The binder covers a largely helical face of its target, a bacterial HPt domain-containing protein. Nonpolar side chains line the middle of this surface, with polar and charged ones around them.

Target sequence: MSNLAACDYSEAMQRVGGDFALLSQVLVIFLDEMPKMKVAIRKNAEEGNSRLLWNESHKMKGAAGHFGGAELVHILEQIEACAKKDDFPAVIGLLTSLTQAVERFKACVSQWQNTPGNTVIV

Starting binder, a 69-residue minibinder: SEEIAARFVEEVLADAAAKFSGGEVDFAELLRPVEEKLRERVPDPRARRRVRRQIRLIFRFLRDVYVRR

This is the structural model for those sequences.
Amino acid sequence: MSNLAACDYSEAMQRVGGDFALLSQVLVIFLDEMPKMKVAIRKNAEEGNSRLLWNESHKMKGAAGHFGGAELVHILEQIEACAKKDDFPAVIGLLTSLTQAVERFKACVSQWQNTPGNTVIV
Amino acid sequence: SEEIAARFVEEVLADAAAKFSGGEVDFAELLRPVEEKLRERVPDPRARRRVRRQIRLIFRFLRDVYVRR
């Protein structure tokens, strides 16, 4: 069990002013773009492009934060730190963890459709 | 009235998402027509202030997601 939340419904709803339809729309956008962000992170690590690697990781971290994705934020902070050190093999090594955090994030936010009034169960 | 404001914000999001995914976007150019429609659709000044805040947050989120398109 992770000490970090995969998502946080209360935080996400506060940011959209209590508008669940709006939250659902921004969430769909993030979910659709996450695979592209992961591909970009891998590509920039493989190419040794530390500036773009850091930028992509930083943006994905910012987007995940809108949904209280503390676990994703933590993994992406580790990737940012590795990018600053030009430690691209370490970034490649973190991609499995990133993928697993993405899957836990997806599972967490899928519950919001079923119980829109409240509560991240994790 | 709250339903109208929420529907307006959702329409703005859908339109902005299409523009951001299609390329780089100027916030001022996006906001000007939105502000004109906001005044027409949402006459309550307090509701307009809330909606403006939501729209700016949406644009910041979309920039974070799409900026390198």

Every structure and binding outcome here is computed, not measured. Each mutant is made from the running best and compared with it.

## Mutant 1: S21K

True or false: S21K is predicted to outperform the running best, here the starting binder.

Result: True, and S21K is carried forward. Binder S21, in helix 1, has no steady target contact. The lysine sits near target K36, a like charge that would normally repel it. Far away, binder R69 gains a backbone hydrogen bond to target N55, but the local contacts do not explain the improvement.

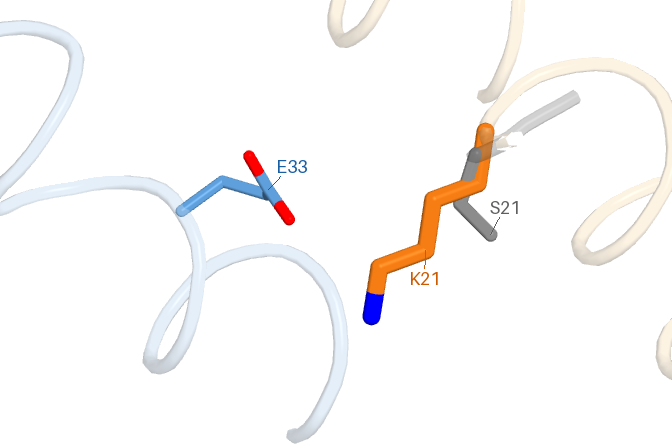
S21K near target E33, with the old side chain gray, the new one orange and target residues blue. Each close-up shows one of several predicted models, with close polar atoms joined by dashes; some don't hold up in repeat predictions, and the text doesn't count them.

## Mutant 2: I58L

How does I58L compare with the running best?

Result: It is predicted to underperform. Binder I58, in helix 3, packs against target L22, whereas leucine only grazes L22 and V26. Binder L13 also loses target V26, and the R69 bond to target N55 disappears. The two side chains are the same size, so branching probably matters.

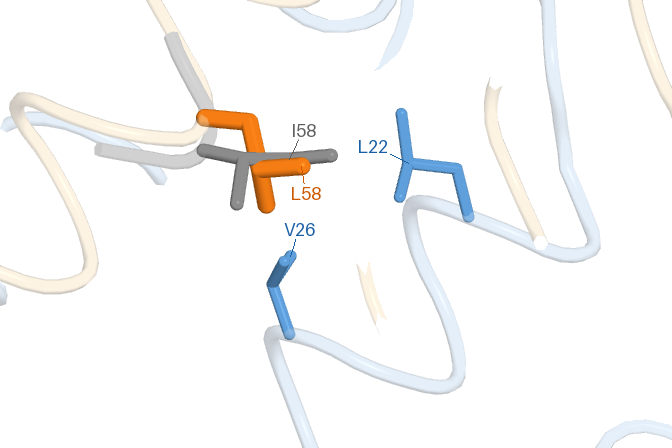
I58L with target L22 and V26.

## Mutant 3: F61M

What happens to affinity when F61M is introduced?

Result: Predicted affinity falls sharply. Binder F61, in helix 3, nestles among target V26, I29, F30, H66 and F67. With methionine, no reliable binding arrangement emerges. A flexible chain is probably a poor substitute for a flat ring in this partly aromatic pocket.

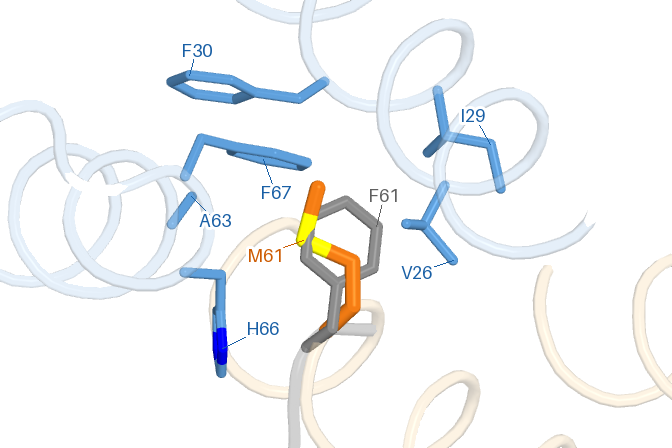
F61M with target V26, I29, F30, A63, H66 and F67.

## Mutant 4: F61S

Would F61S help or hurt the interaction?

Result: It is predicted to hurt badly. Again the binder cannot be placed with confidence. Small, polar serine would presumably leave empty the greasy space that the ring fills between target V26, F30 and F67.

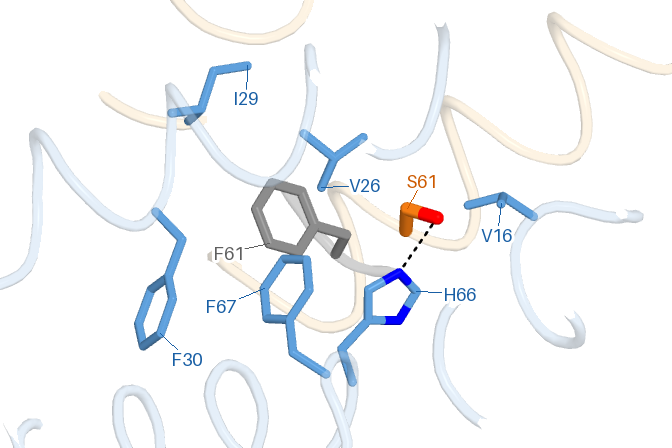
F61S with target V16, V26, I29, F30, H66 and F67.

## Mutant 5: Y66M

Is Y66M worse at binding than the running best?

Result: Yes, it is predicted to be far worse. Binder Y66, in helix 3, lies against target I29 and E33 and hydrogen-bonds to E33. Methionine keeps only I29. Binder L57 also loses target R15, and binder D64 loses target G62 and H66. New contacts, binder L62 with target I29 and a salt bridge from binder R68 to target E33, do not compensate. The tyrosine may help hold the whole helix in position.

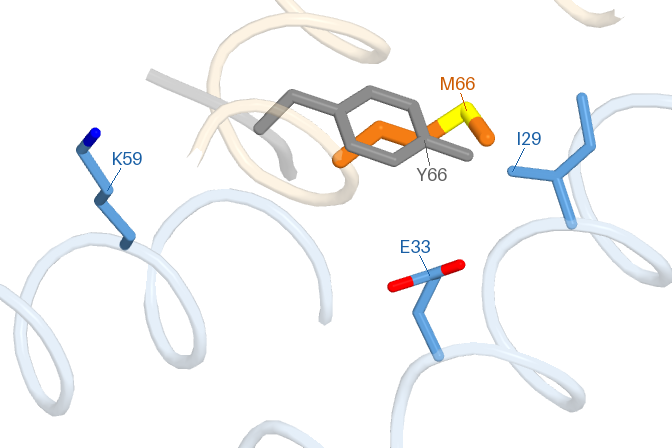
Y66M with target I29, E33 and K59.

## Mutant 6: V65F

Gain, loss or no change from V65F?

Result: A large predicted loss. Binder V65, in helix 3, rests on target E33 and M37. Phenylalanine yields no dependable model of the complex, perhaps because the site is too tight for a ring.

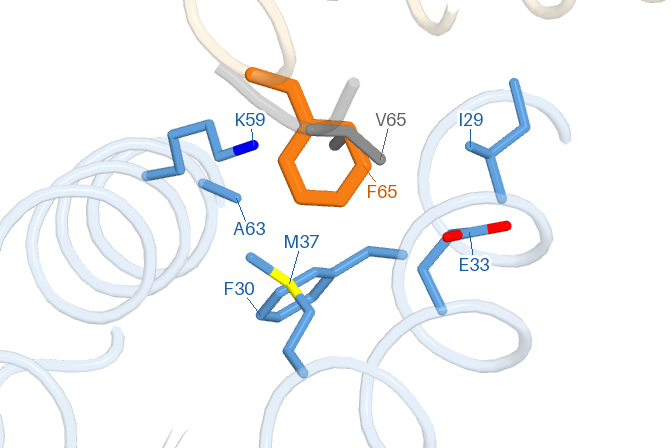
V65F with target I29, F30, E33, M37, K59 and A63.

## Mutant 7: Y66R

True or false: Y66R is predicted to outperform the running best.

Result: False, it falls far short. Arginine could in principle pair with target E33, but the binder finds no convincing placement. Opposite charge apparently cannot replace tyrosine's combination of ring packing and hydrogen bonding.

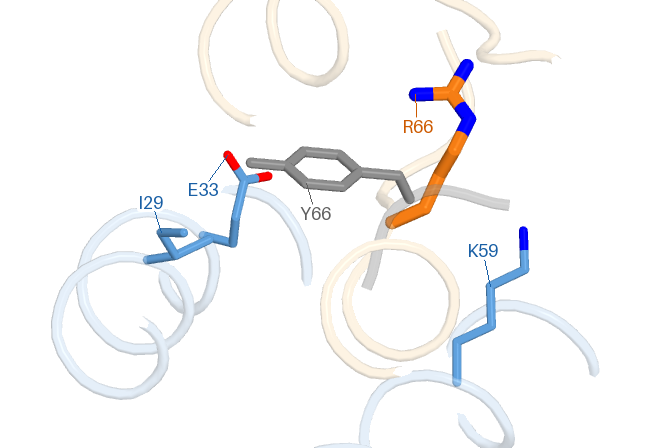
Y66R with target I29, E33 and K59.

## Mutant 8: F61L

How does F61L measure up against the running best?

Result: It is predicted to underperform by a wide margin. Leucine still reaches target V26, H66 and F67, but gives up I29 and F30. Binder L62 picks up target I29 and binder D64 picks up target A63, without making up the loss. Alongside methionine and serine, this suggests that the pocket needs the ring's breadth as well as nonpolar character.

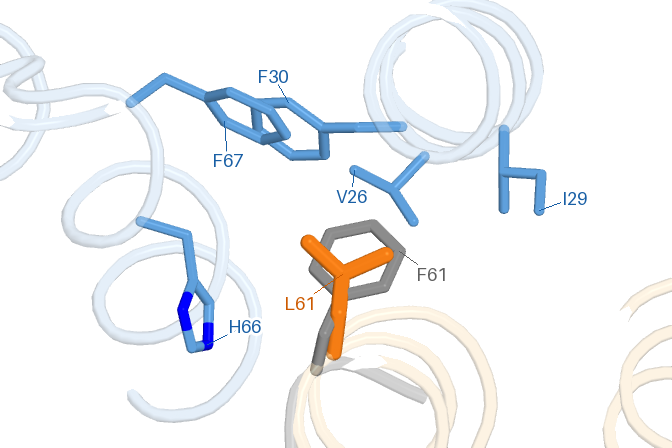
F61L with target V26, I29, F30, H66 and F67.

## Mutant 9: R60M

What does R60M do to affinity?

Result: Predicted affinity holds steady, and the edit is not kept. Arginine and methionine at this helix 3 position both merely brush target H66, so the charge seems to contribute little.

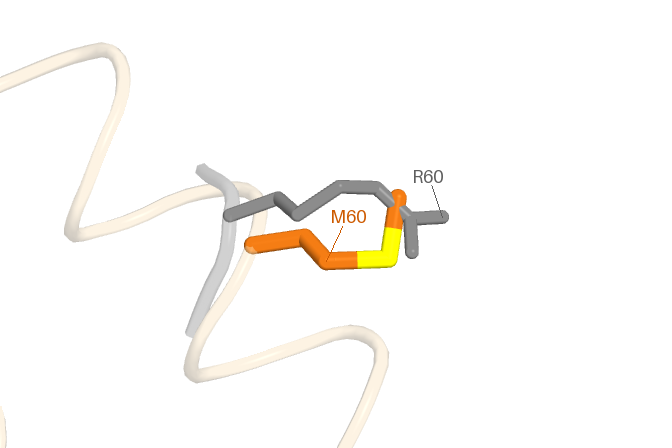
R60M, with no target residue close enough to draw.

## Mutant 10: A17H

Would A17H help or hurt?

Result: It is predicted to help greatly, and joins S21K in the running best. Binder A17, in helix 1, hardly reaches target I29, while histidine packs against it. The larger ring probably fills a gap and buries more of that nonpolar side chain.

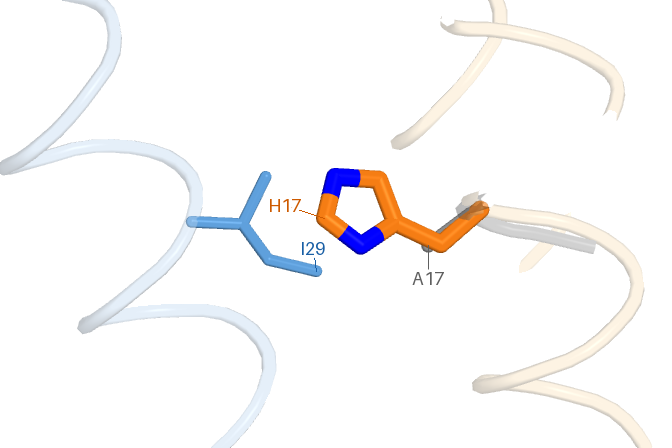
A17H with target I29.

## Mutant 11: I58F

Does I58F bind worse than the running best?

Result: Yes, far worse in the prediction. Phenylalanine keeps isoleucine's contact with target L22 and extends to V26 and I29. However, binder L13 loses target Q25 and V26, and binder Q54 loses target L22. The ring may displace its neighbours. As with leucine, a different shape here costs packing nearby.

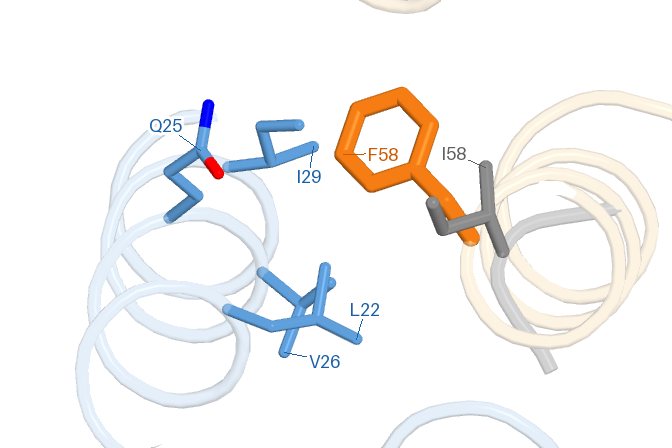
I58F with target L22, Q25, V26 and I29.

## Mutant 12: Y66T

Gain, loss or no change from Y66T?

Result: A large predicted loss. Threonine gives up tyrosine's contacts with target I29 and E33 and only skims target K59, while binder R68 leaves target N55. It has a hydroxyl too, but is probably too short to deliver it to E33.

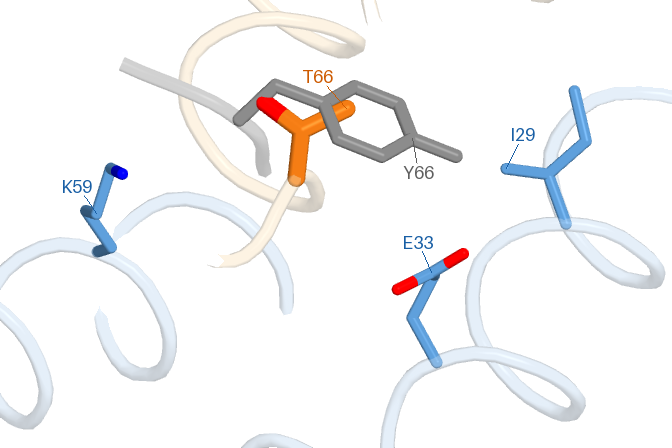
Y66T with target I29, E33 and K59.

## Mutant 13: R68D

True or false: R68D is predicted to outperform the running best.

Result: True, and R68D is carried forward with S21K and A17H. Binder R68, in the terminal loop, packs on target L52 and N55. Aspartate keeps N55 and forms a salt bridge with target K59, a like-charged neighbour of the arginine in the starting design. Binder R69 also gains target W54. These gains seem to outweigh the nearby negative charge of target E56 and binder Y66's lost contact with target I29.

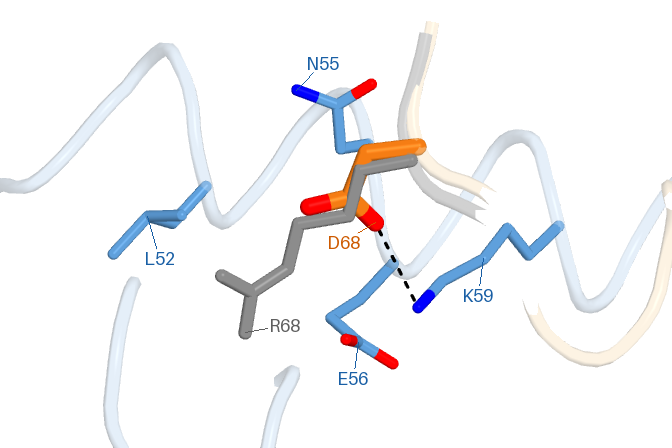
R68D with target L52, N55, E56 and K59.

## Mutant 14: V34T

How does V34T affect this binder?

Result: It is predicted to roughly match the running best, and is not kept. Neither valine nor the similarly shaped threonine makes steady target contact from this position in helix 2.

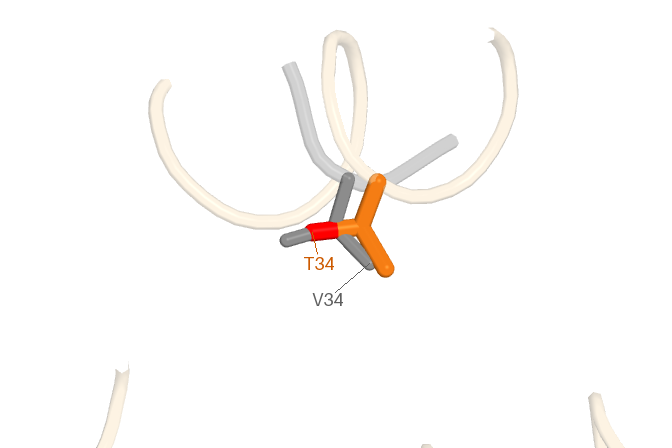
V34T, with no target residue close enough to draw.

## Mutant 15: Y66R

What happens to affinity when Y66R is introduced alongside S21K, A17H and R68D?

Result: Predicted affinity falls steeply. Tyrosine's packing and hydrogen bond with target E33 give way to a backbone hydrogen bond with target K59. Binder Q54 and D64 lose their hydrogen bonds to target D19 and H66, respectively. Binder F20, L62 and D64 find new packing, and binder K21 moves away from target K36, but the shifted interface apparently cannot make up for the tyrosine.

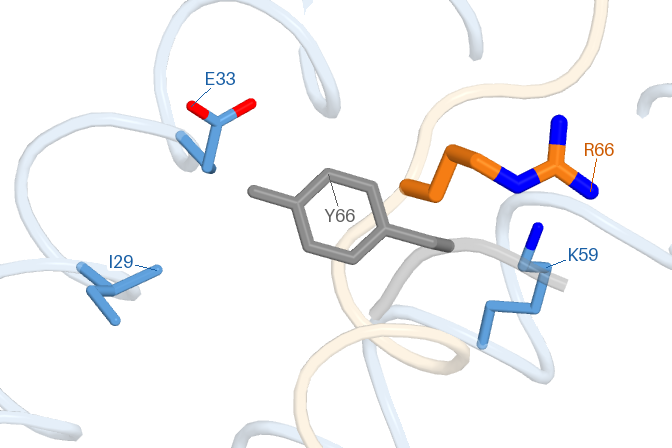
Y66R with target I29, E33 and K59.

## Mutant 16: R69H

Would R69H help or hurt the interaction?

Result: Neither, according to the prediction, and it is not kept. At the binder's last position, histidine preserves arginine's packing on target W54 and H58 and its backbone hydrogen bond to target N55. Added hydrogen bonds, a backbone one to target R51 and one from binder D68 to target N55, bring no clear benefit.

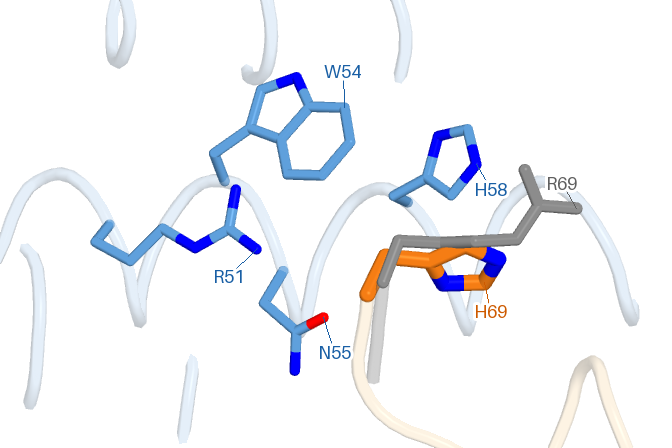
R69H with target R51, W54, N55 and H58.

## What the target wants

The overall best combines A17H, S21K and R68D. It is predicted to bind far better than the start, with a confidently modelled interface.

Final binder: SEEIAARFVEEVLADAHAKFKGGEVDFAELLRPVEEKLRERVPDPRARRRVRRQIRLIFRFLRDVYVDR

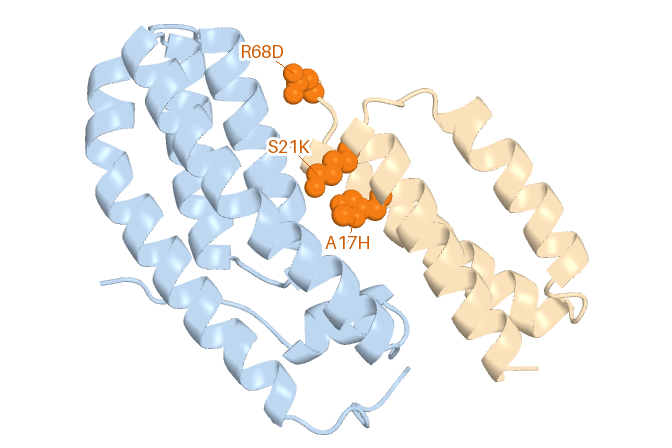
The final complex, with the target pale blue, the binder pale orange and the side chains that differ from the start as orange spheres.

The predictions favor an interface built on binder helix 3: phenylalanine at 61 in the pocket around target F30 and F67, tyrosine at 66 against target E33, compact valine at 65 beside target M37, and isoleucine at 58 on target L22. Around this core, they favor histidine over alanine at binder 17 to cover target I29, and aspartate at 68 to pair with target K59. Lysine at 21 is also favored, for unclear reasons, while binder positions 34, 60 and 69 tolerate the substitutions tried.

They argue against removing the rings at 61 and 66, adding bulk at 58 or 65, or even changing the branching at 58. Extra contacts are worth little when they come at the expense of the surrounding fit.